Side-chain swaps in a minibinder against a bacterial four helix bundle protein

The target was a bacterial four helix bundle protein.

Target sequence: MSYEHKDLAQGRWGKLSFLEQMANIGNEVGRALNWRAKQNPVYSQQALERSFELIDLTLDSVKGFARLRELARLREVIADYFLGTNQFGSTERSLRKYFLSFTYAARRNH

Starting binder sequence: MDEEAIEEIREVAKKIVEENPDLDEGSLFEALLKFYHSIDDDDSDEEVEELLGAFFDVLDEAKKKRQ

Computed backbone of the complex, before any changes:
């Protein structure tokens, strides 16, 4: 159950910039990675599900085909890594590095 | 940090500024994708942050000049 996402969905998500939305998605993916490394699949799955909910919220609000395409691909890459056969060849490091760029950008512009 | 890597990232950022006169949120998203593809897979988080700093110094300077 995603109690934190209810608050975001009810008003705060639309107030975040796209970069801030991506940074929040990255935080949930990072939590899923952390719990997986600690061999806690229940908490890992819960964090993963929150990341998908945030991606879906962003998909509903993005403007422009390029952003929509990138987000759809990102969702596929994350699902492939955690739930599939890792056909994209992701690693924990590559996923963290991808989101680091957005986290940095969001924080720097505040 | 390797000074050549920093200068290469600055040149990437300068080209992005030249190609994107508005530097709006959409062009920033595309710029970050180009940045991500320009860094080495071996780079540490600290190295990536240093390169990001150099990258954004160029973008921020250009944004100030356009205000």

All structures and binding outcomes described here were computed, and none was measured.

The E25L+D43E+E49L variant's affinity was estimated to be lower than that of the baseline, the best design so far and initially the starting binder. Binder Glu25 had formed a salt bridge with target Arg67 and a hydrogen bond to the Phe18 backbone, neither possible for a leucine side chain. Binder Asp43 had made a backbone hydrogen bond with target Arg93, and Glu49 had rested against target Leu100. The variant could not be placed reliably, leaving the cause uncertain.

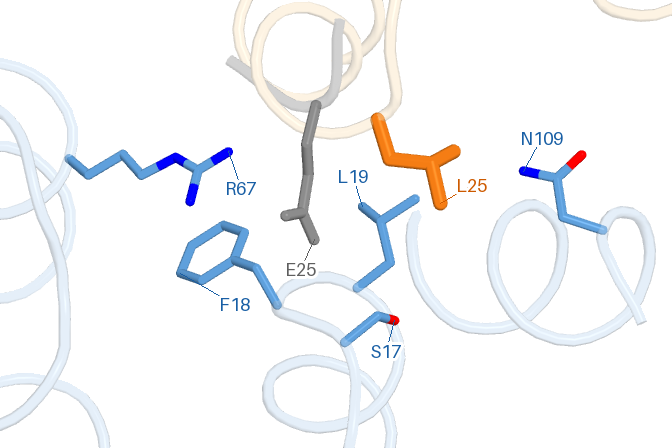
E25L near target Phe18 and Arg67, overlaid on the earlier pose, with the old side chain gray, the new one orange and target residues blue. The close-ups each come from a single predicted structure, whose polar contacts are dashed; some don't hold up in repeat predictions, and the text doesn't count them.

L52F was predicted to come out behind the baseline. Binder Leu52, in helix 3, had packed against target Ser101 and Tyr104. No dependable pose emerged, but the rigid ring may have fitted this spot less well than leucine.

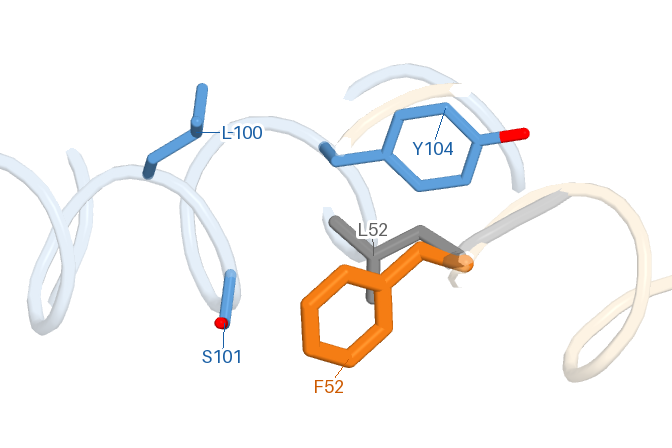
L52F near target Leu100, Ser101 and Tyr104, overlaid on the earlier pose.

With G26I+L32N+F56Y, computed affinity was lowered. Binder Gly26 had only grazed target Arg67, whereas Leu32 had packed against target Phe102 and Ala105, and Phe56 against target Tyr104, Ala105 and Arg108. Polar groups may have been unwelcome on this largely hydrophobic surface, although the binding geometry was unresolved.

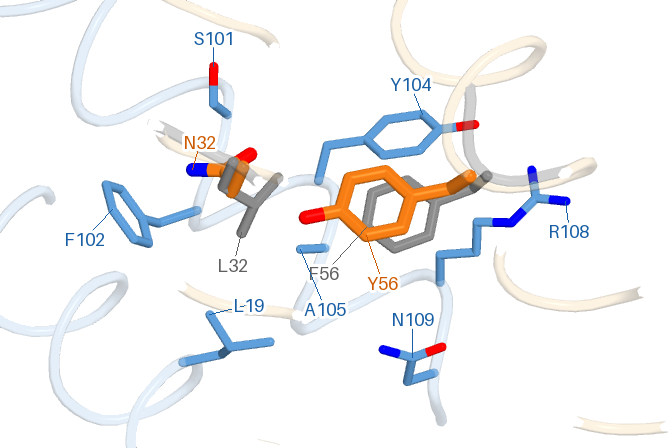
L32N+F56Y near target Phe102, Tyr104, Ala105 and Arg108, overlaid on the earlier pose.

Once the binder acquired D45E, the modelled complex was far more stable, and this variant became the baseline. Binder residue 45, in helix 3, lay against target Leu100 both before and after, and binder Leu52 now reached Leu100 too. Glutamate has an extra methylene and favors helices more than aspartate does, so it may have seated helix 3 better. The modest contact change did not fully explain the size of the gain.

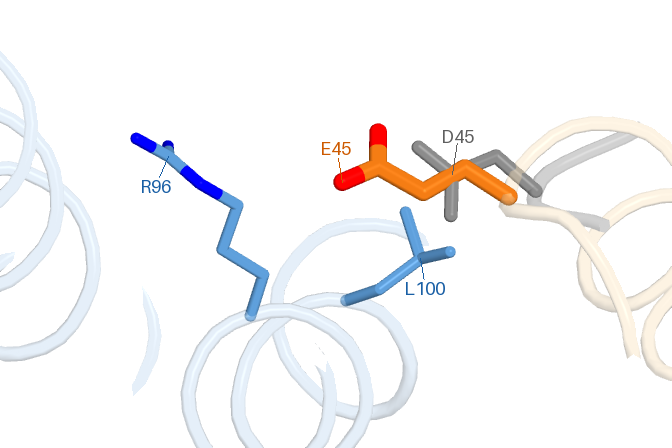
D45E with target Arg96 and Leu100.

Y36N+D40E+S44T was predicted to improve binding and was carried forward. Binder Tyr36, in helix 2, had packed against target Lys97 and Tyr98 and hydrogen-bonded to the Ser94 backbone. Asn36 still touched Tyr98 and instead hydrogen-bonded to its backbone and to target Ser101, suggesting that a compact amide suited this site. In the binder's loop, Glu40 kept a backbone hydrogen bond with target Lys97, and Thr44 remained marginal. Binder Glu45 gained contact with target Arg96, while Glu25 lost a backbone hydrogen bond with target Arg67. No swap could be credited individually.

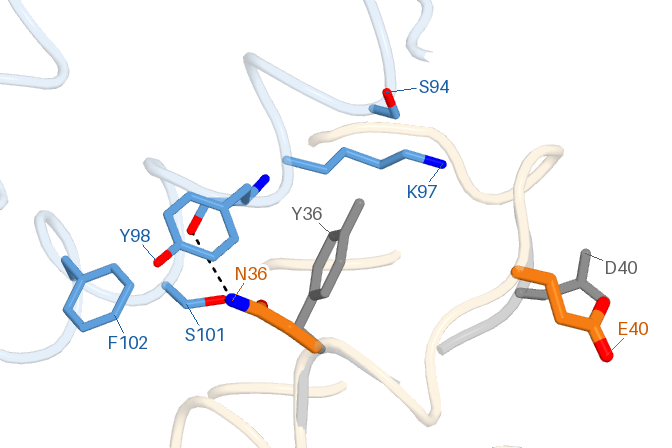
Y36N+D40E with target Ser94, Lys97, Tyr98 and Ser101.

D42W+T44Q+G53Y was judged likely to be detrimental to binding. The backbone hydrogen bond at binder position 42 moved from target Arg93 to Lys97, Gln44 made no lasting contact, and Tyr53 packed against target Tyr104. Binder Ile39 and Asp43 gained contacts, but Asp41 lost its backbone hydrogen bonds with target Arg93 and Lys97, and Leu32 left target Ser101. Rearrangement of the loop may have outweighed the added packing.

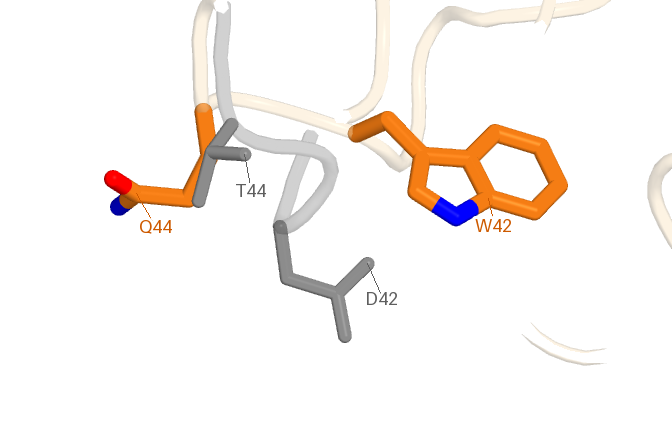
D42W+T44Q, with the earlier binder overlaid on the new pose and no target residue close enough to draw.

The L28M+L33Y+F56L variant's affinity was estimated to be far below the baseline's. Binder Leu28 had contacted target Leu19, and Leu33 had contacted target Glu70, while Phe56 had spanned target Tyr104, Ala105 and Arg108. Leucine would plausibly cover less of that patch than a ring, but no trustworthy pose was available to show this.

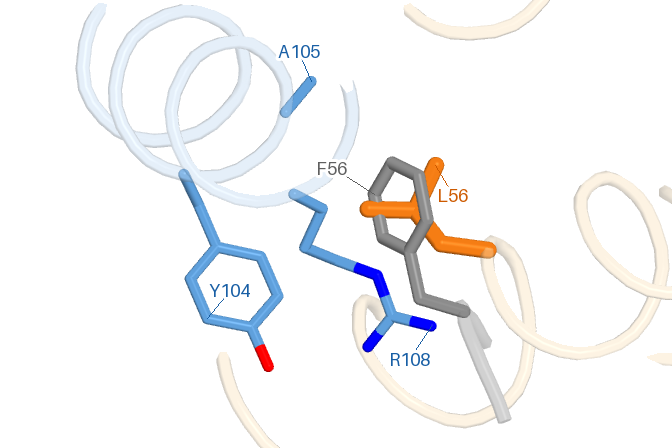
F56L with target Tyr104, Ala105 and Arg108.

G53A was predicted to come out level with the baseline and was not retained. Binder Gly53 had brushed target Tyr104 and Arg108, and alanine brushed only Tyr104. The salt bridge between binder Asp57 and target Arg108 disappeared without evident cost, suggesting that it was dispensable.

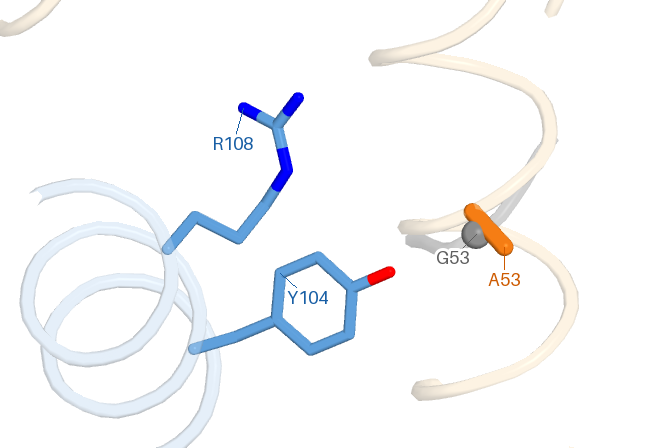
G53A with target Tyr104 and Arg108.

With L28I+N36E+D43T, computed affinity fell. Binder Ile28 scarcely reached target Leu19, against which leucine had packed. Glu36 still touched target Tyr98 and hydrogen-bonded to Ser101, but lost the bond to the Tyr98 backbone, perhaps because a carboxylate cannot donate hydrogen bonds as an amide does. Thr43 preserved the backbone bonds with target Arg93 and Lys97, although binder Ile39, Asp41 and Glu45 lost contacts with target Lys97, Arg93 and Arg96, respectively.

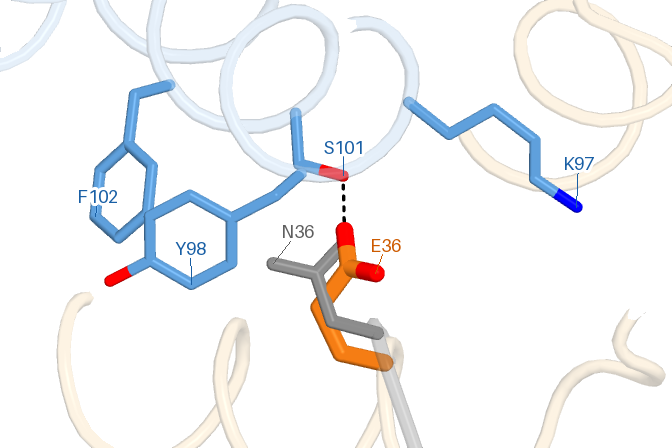
N36E with target Lys97, Tyr98, Ser101 and Phe102.

When the binder acquired D2S, the modelled complex was about as stable as before, and the baseline stood. Neither residue at binder position 2 engaged the target persistently. Binder Glu45 lost its contact with target Arg96, which apparently mattered little.

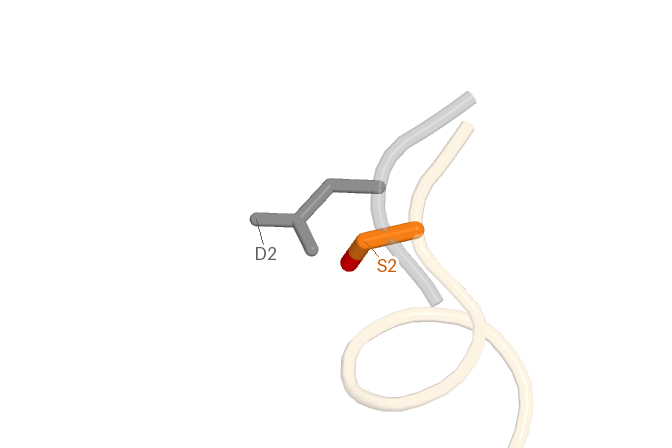
D2S, with no target residue close enough to draw.

E25V+L52N+G53K was predicted to compromise binding severely. Binder Glu25 only skimmed target Arg67 in this baseline, but Leu52 packed against target Leu100, Ser101 and Tyr104. Asparagine would bring a polar group to that patch, and Lys53 a positive charge near target Arg108. Both explanations remained tentative because the pose was uncertain.

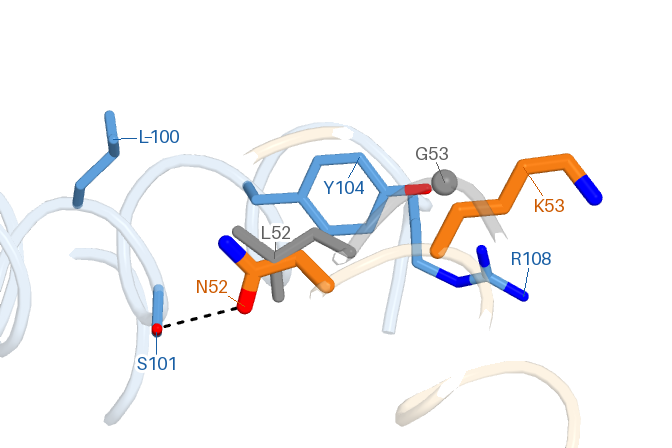
L52N+G53K with target Leu100, Ser101, Tyr104 and Arg108.

F29Y+F35L+F56L was judged likely to be very detrimental to binding, and yielded no reliable pose. Binder Phe29, in helix 2, had nestled among target Phe18, Arg67, Glu70 and Phe102, where an added hydroxyl may have been hard to accommodate. Binder Phe35 had hardly met target Ser101, while the ring of Phe56 was again removed.

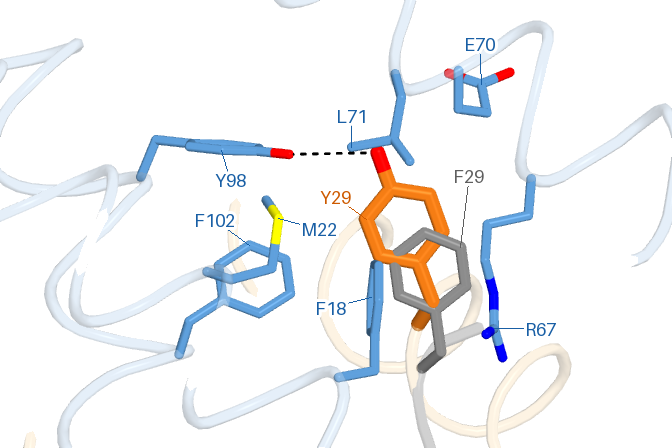
F29Y with target Phe18, Arg67, Glu70 and Phe102.

The F29W+I39F+L52I variant's affinity was estimated to be much lower than the baseline's. Tryptophan may have matched the site of binder Phe29 poorly. The other swaps enlarged binder residue 39, which had lain against target Lys97, and moved the branch point of Leu52. Without a credible pose, these effects could not be separated.

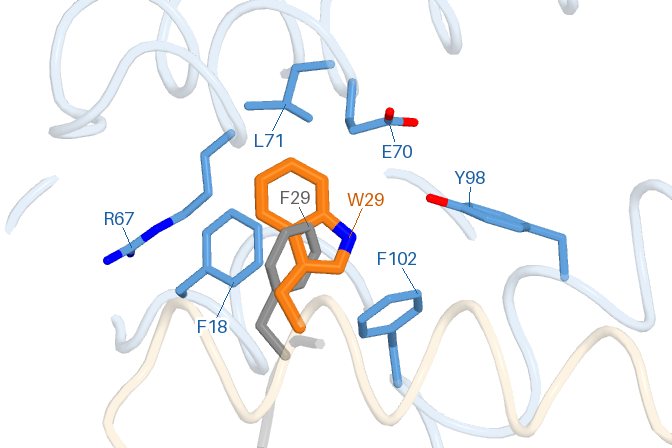
F29W with target Phe18, Arg67, Glu70 and Phe102.

D2S+G26D+A31G was predicted to come out far ahead and became the baseline. Where glycine had made only glancing contact, binder Asp26 formed a salt bridge with target Arg67, and binder Phe29 additionally reached target Ala66. The Glu45 contact with target Arg96 and the Asp57 salt bridge with target Arg108 were lost. Binder Ser2 and Gly31 made no sustained target contact, and D2S alone had been neutral. The new charge pair was therefore the likeliest explanation, although G26D was never separated from A31G.

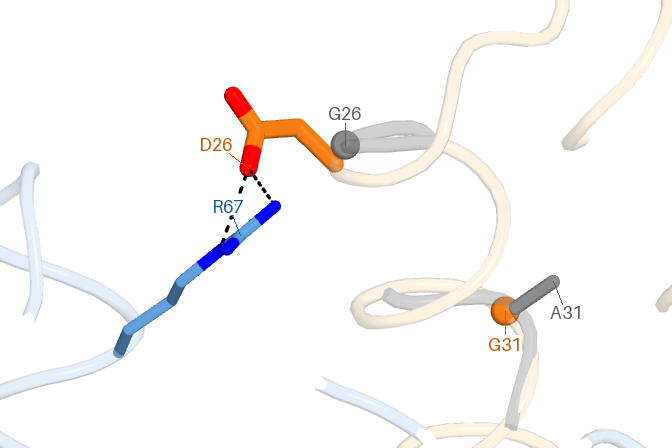
G26D+A31G with target Arg67.

With F35L+V48E+F56I, computed affinity dropped sharply, and the binder could not be positioned with confidence. Binder Phe35 had been peripheral, but Val48 had packed against target Lys97 and Leu100. Glutamate there may have disrupted nonpolar packing despite the nearby lysine, while Ile56 offered no ring to target Tyr104.

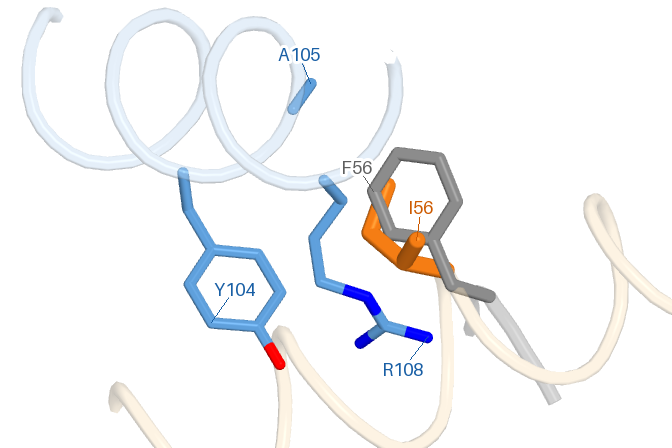
F56I with target Tyr104, Ala105 and Arg108.

When the binder acquired F29V+L33I+L52F, the modelled complex was far less stable. Binder Val29 still touched target Phe18 and Arg67 but no longer reached Ala66, Glu70 or Phe102, suggesting an underfilled site. Ile33 retained the contact with target Glu70, while Phe52 exchanged target Leu100 for Ala105. Binder Glu49 also lost target Leu100, and Phe56 lost target Tyr104, consistent with a shift of helix 3.

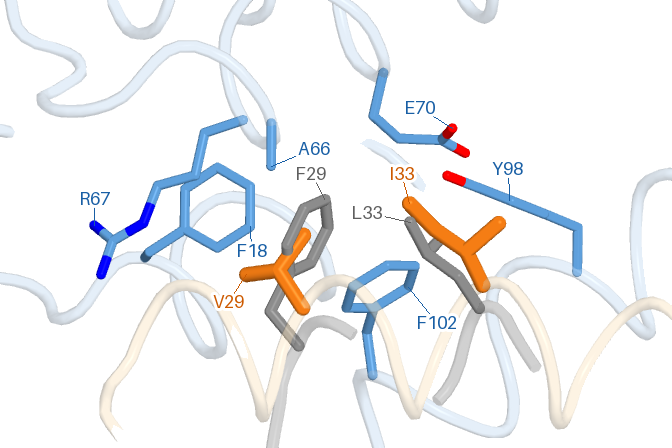
F29V+L33I with target Phe18, Ala66, Arg67, Glu70 and Phe102.

The best design overall carried D2S+G26D+A31G+Y36N+D40E+S44T+D45E. It had a confidently modelled interface and was predicted to bind far better than the starting binder.

Final binder sequence: MSEEAIEEIREVAKKIVEENPDLDEDSLFEGLLKFNHSIEDDDTEEEVEELLGAFFDVLDEAKKKRQ

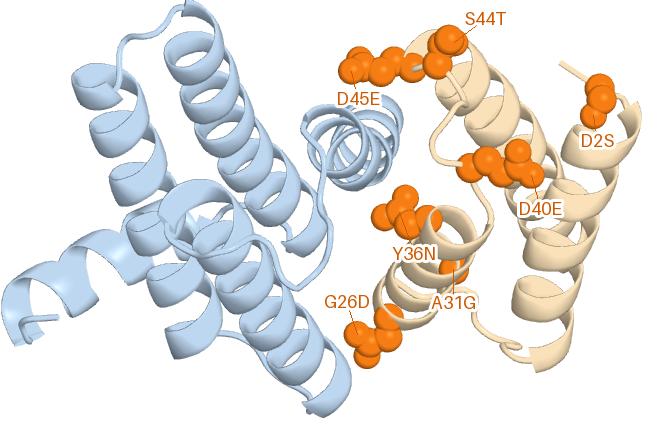
The final complex, with the target pale blue, the binder pale orange and side chains differing from the start as orange spheres.

The predictions favored a hydrophobic center flanked by acidic residues. Binder Phe29 filled the site between target Phe18 and Phe102, supported by Leu28, Leu32 and Leu33. On helix 3, Val48, Leu52 and Phe56 covered the target stretch from Lys97 to Arg108, with glutamate preferred over aspartate at binder position 45 beside target Leu100. Binder Glu25 and Asp26 paired with target Arg67, and Asp60 with target Arg108. A small amide at binder position 36 appeared to suit target Tyr98 and Ser101, while loop residues 40 to 43 held target Arg93 and Lys97 through backbone hydrogen bonds.

The predictions argued against reshaping binder Phe29, Leu52 or Phe56, putting polar side chains at positions 32, 48 or 52, or adding bulk to the loop. Apart from L52F, these warnings rested on combined swaps and applied less certainly to any single residue.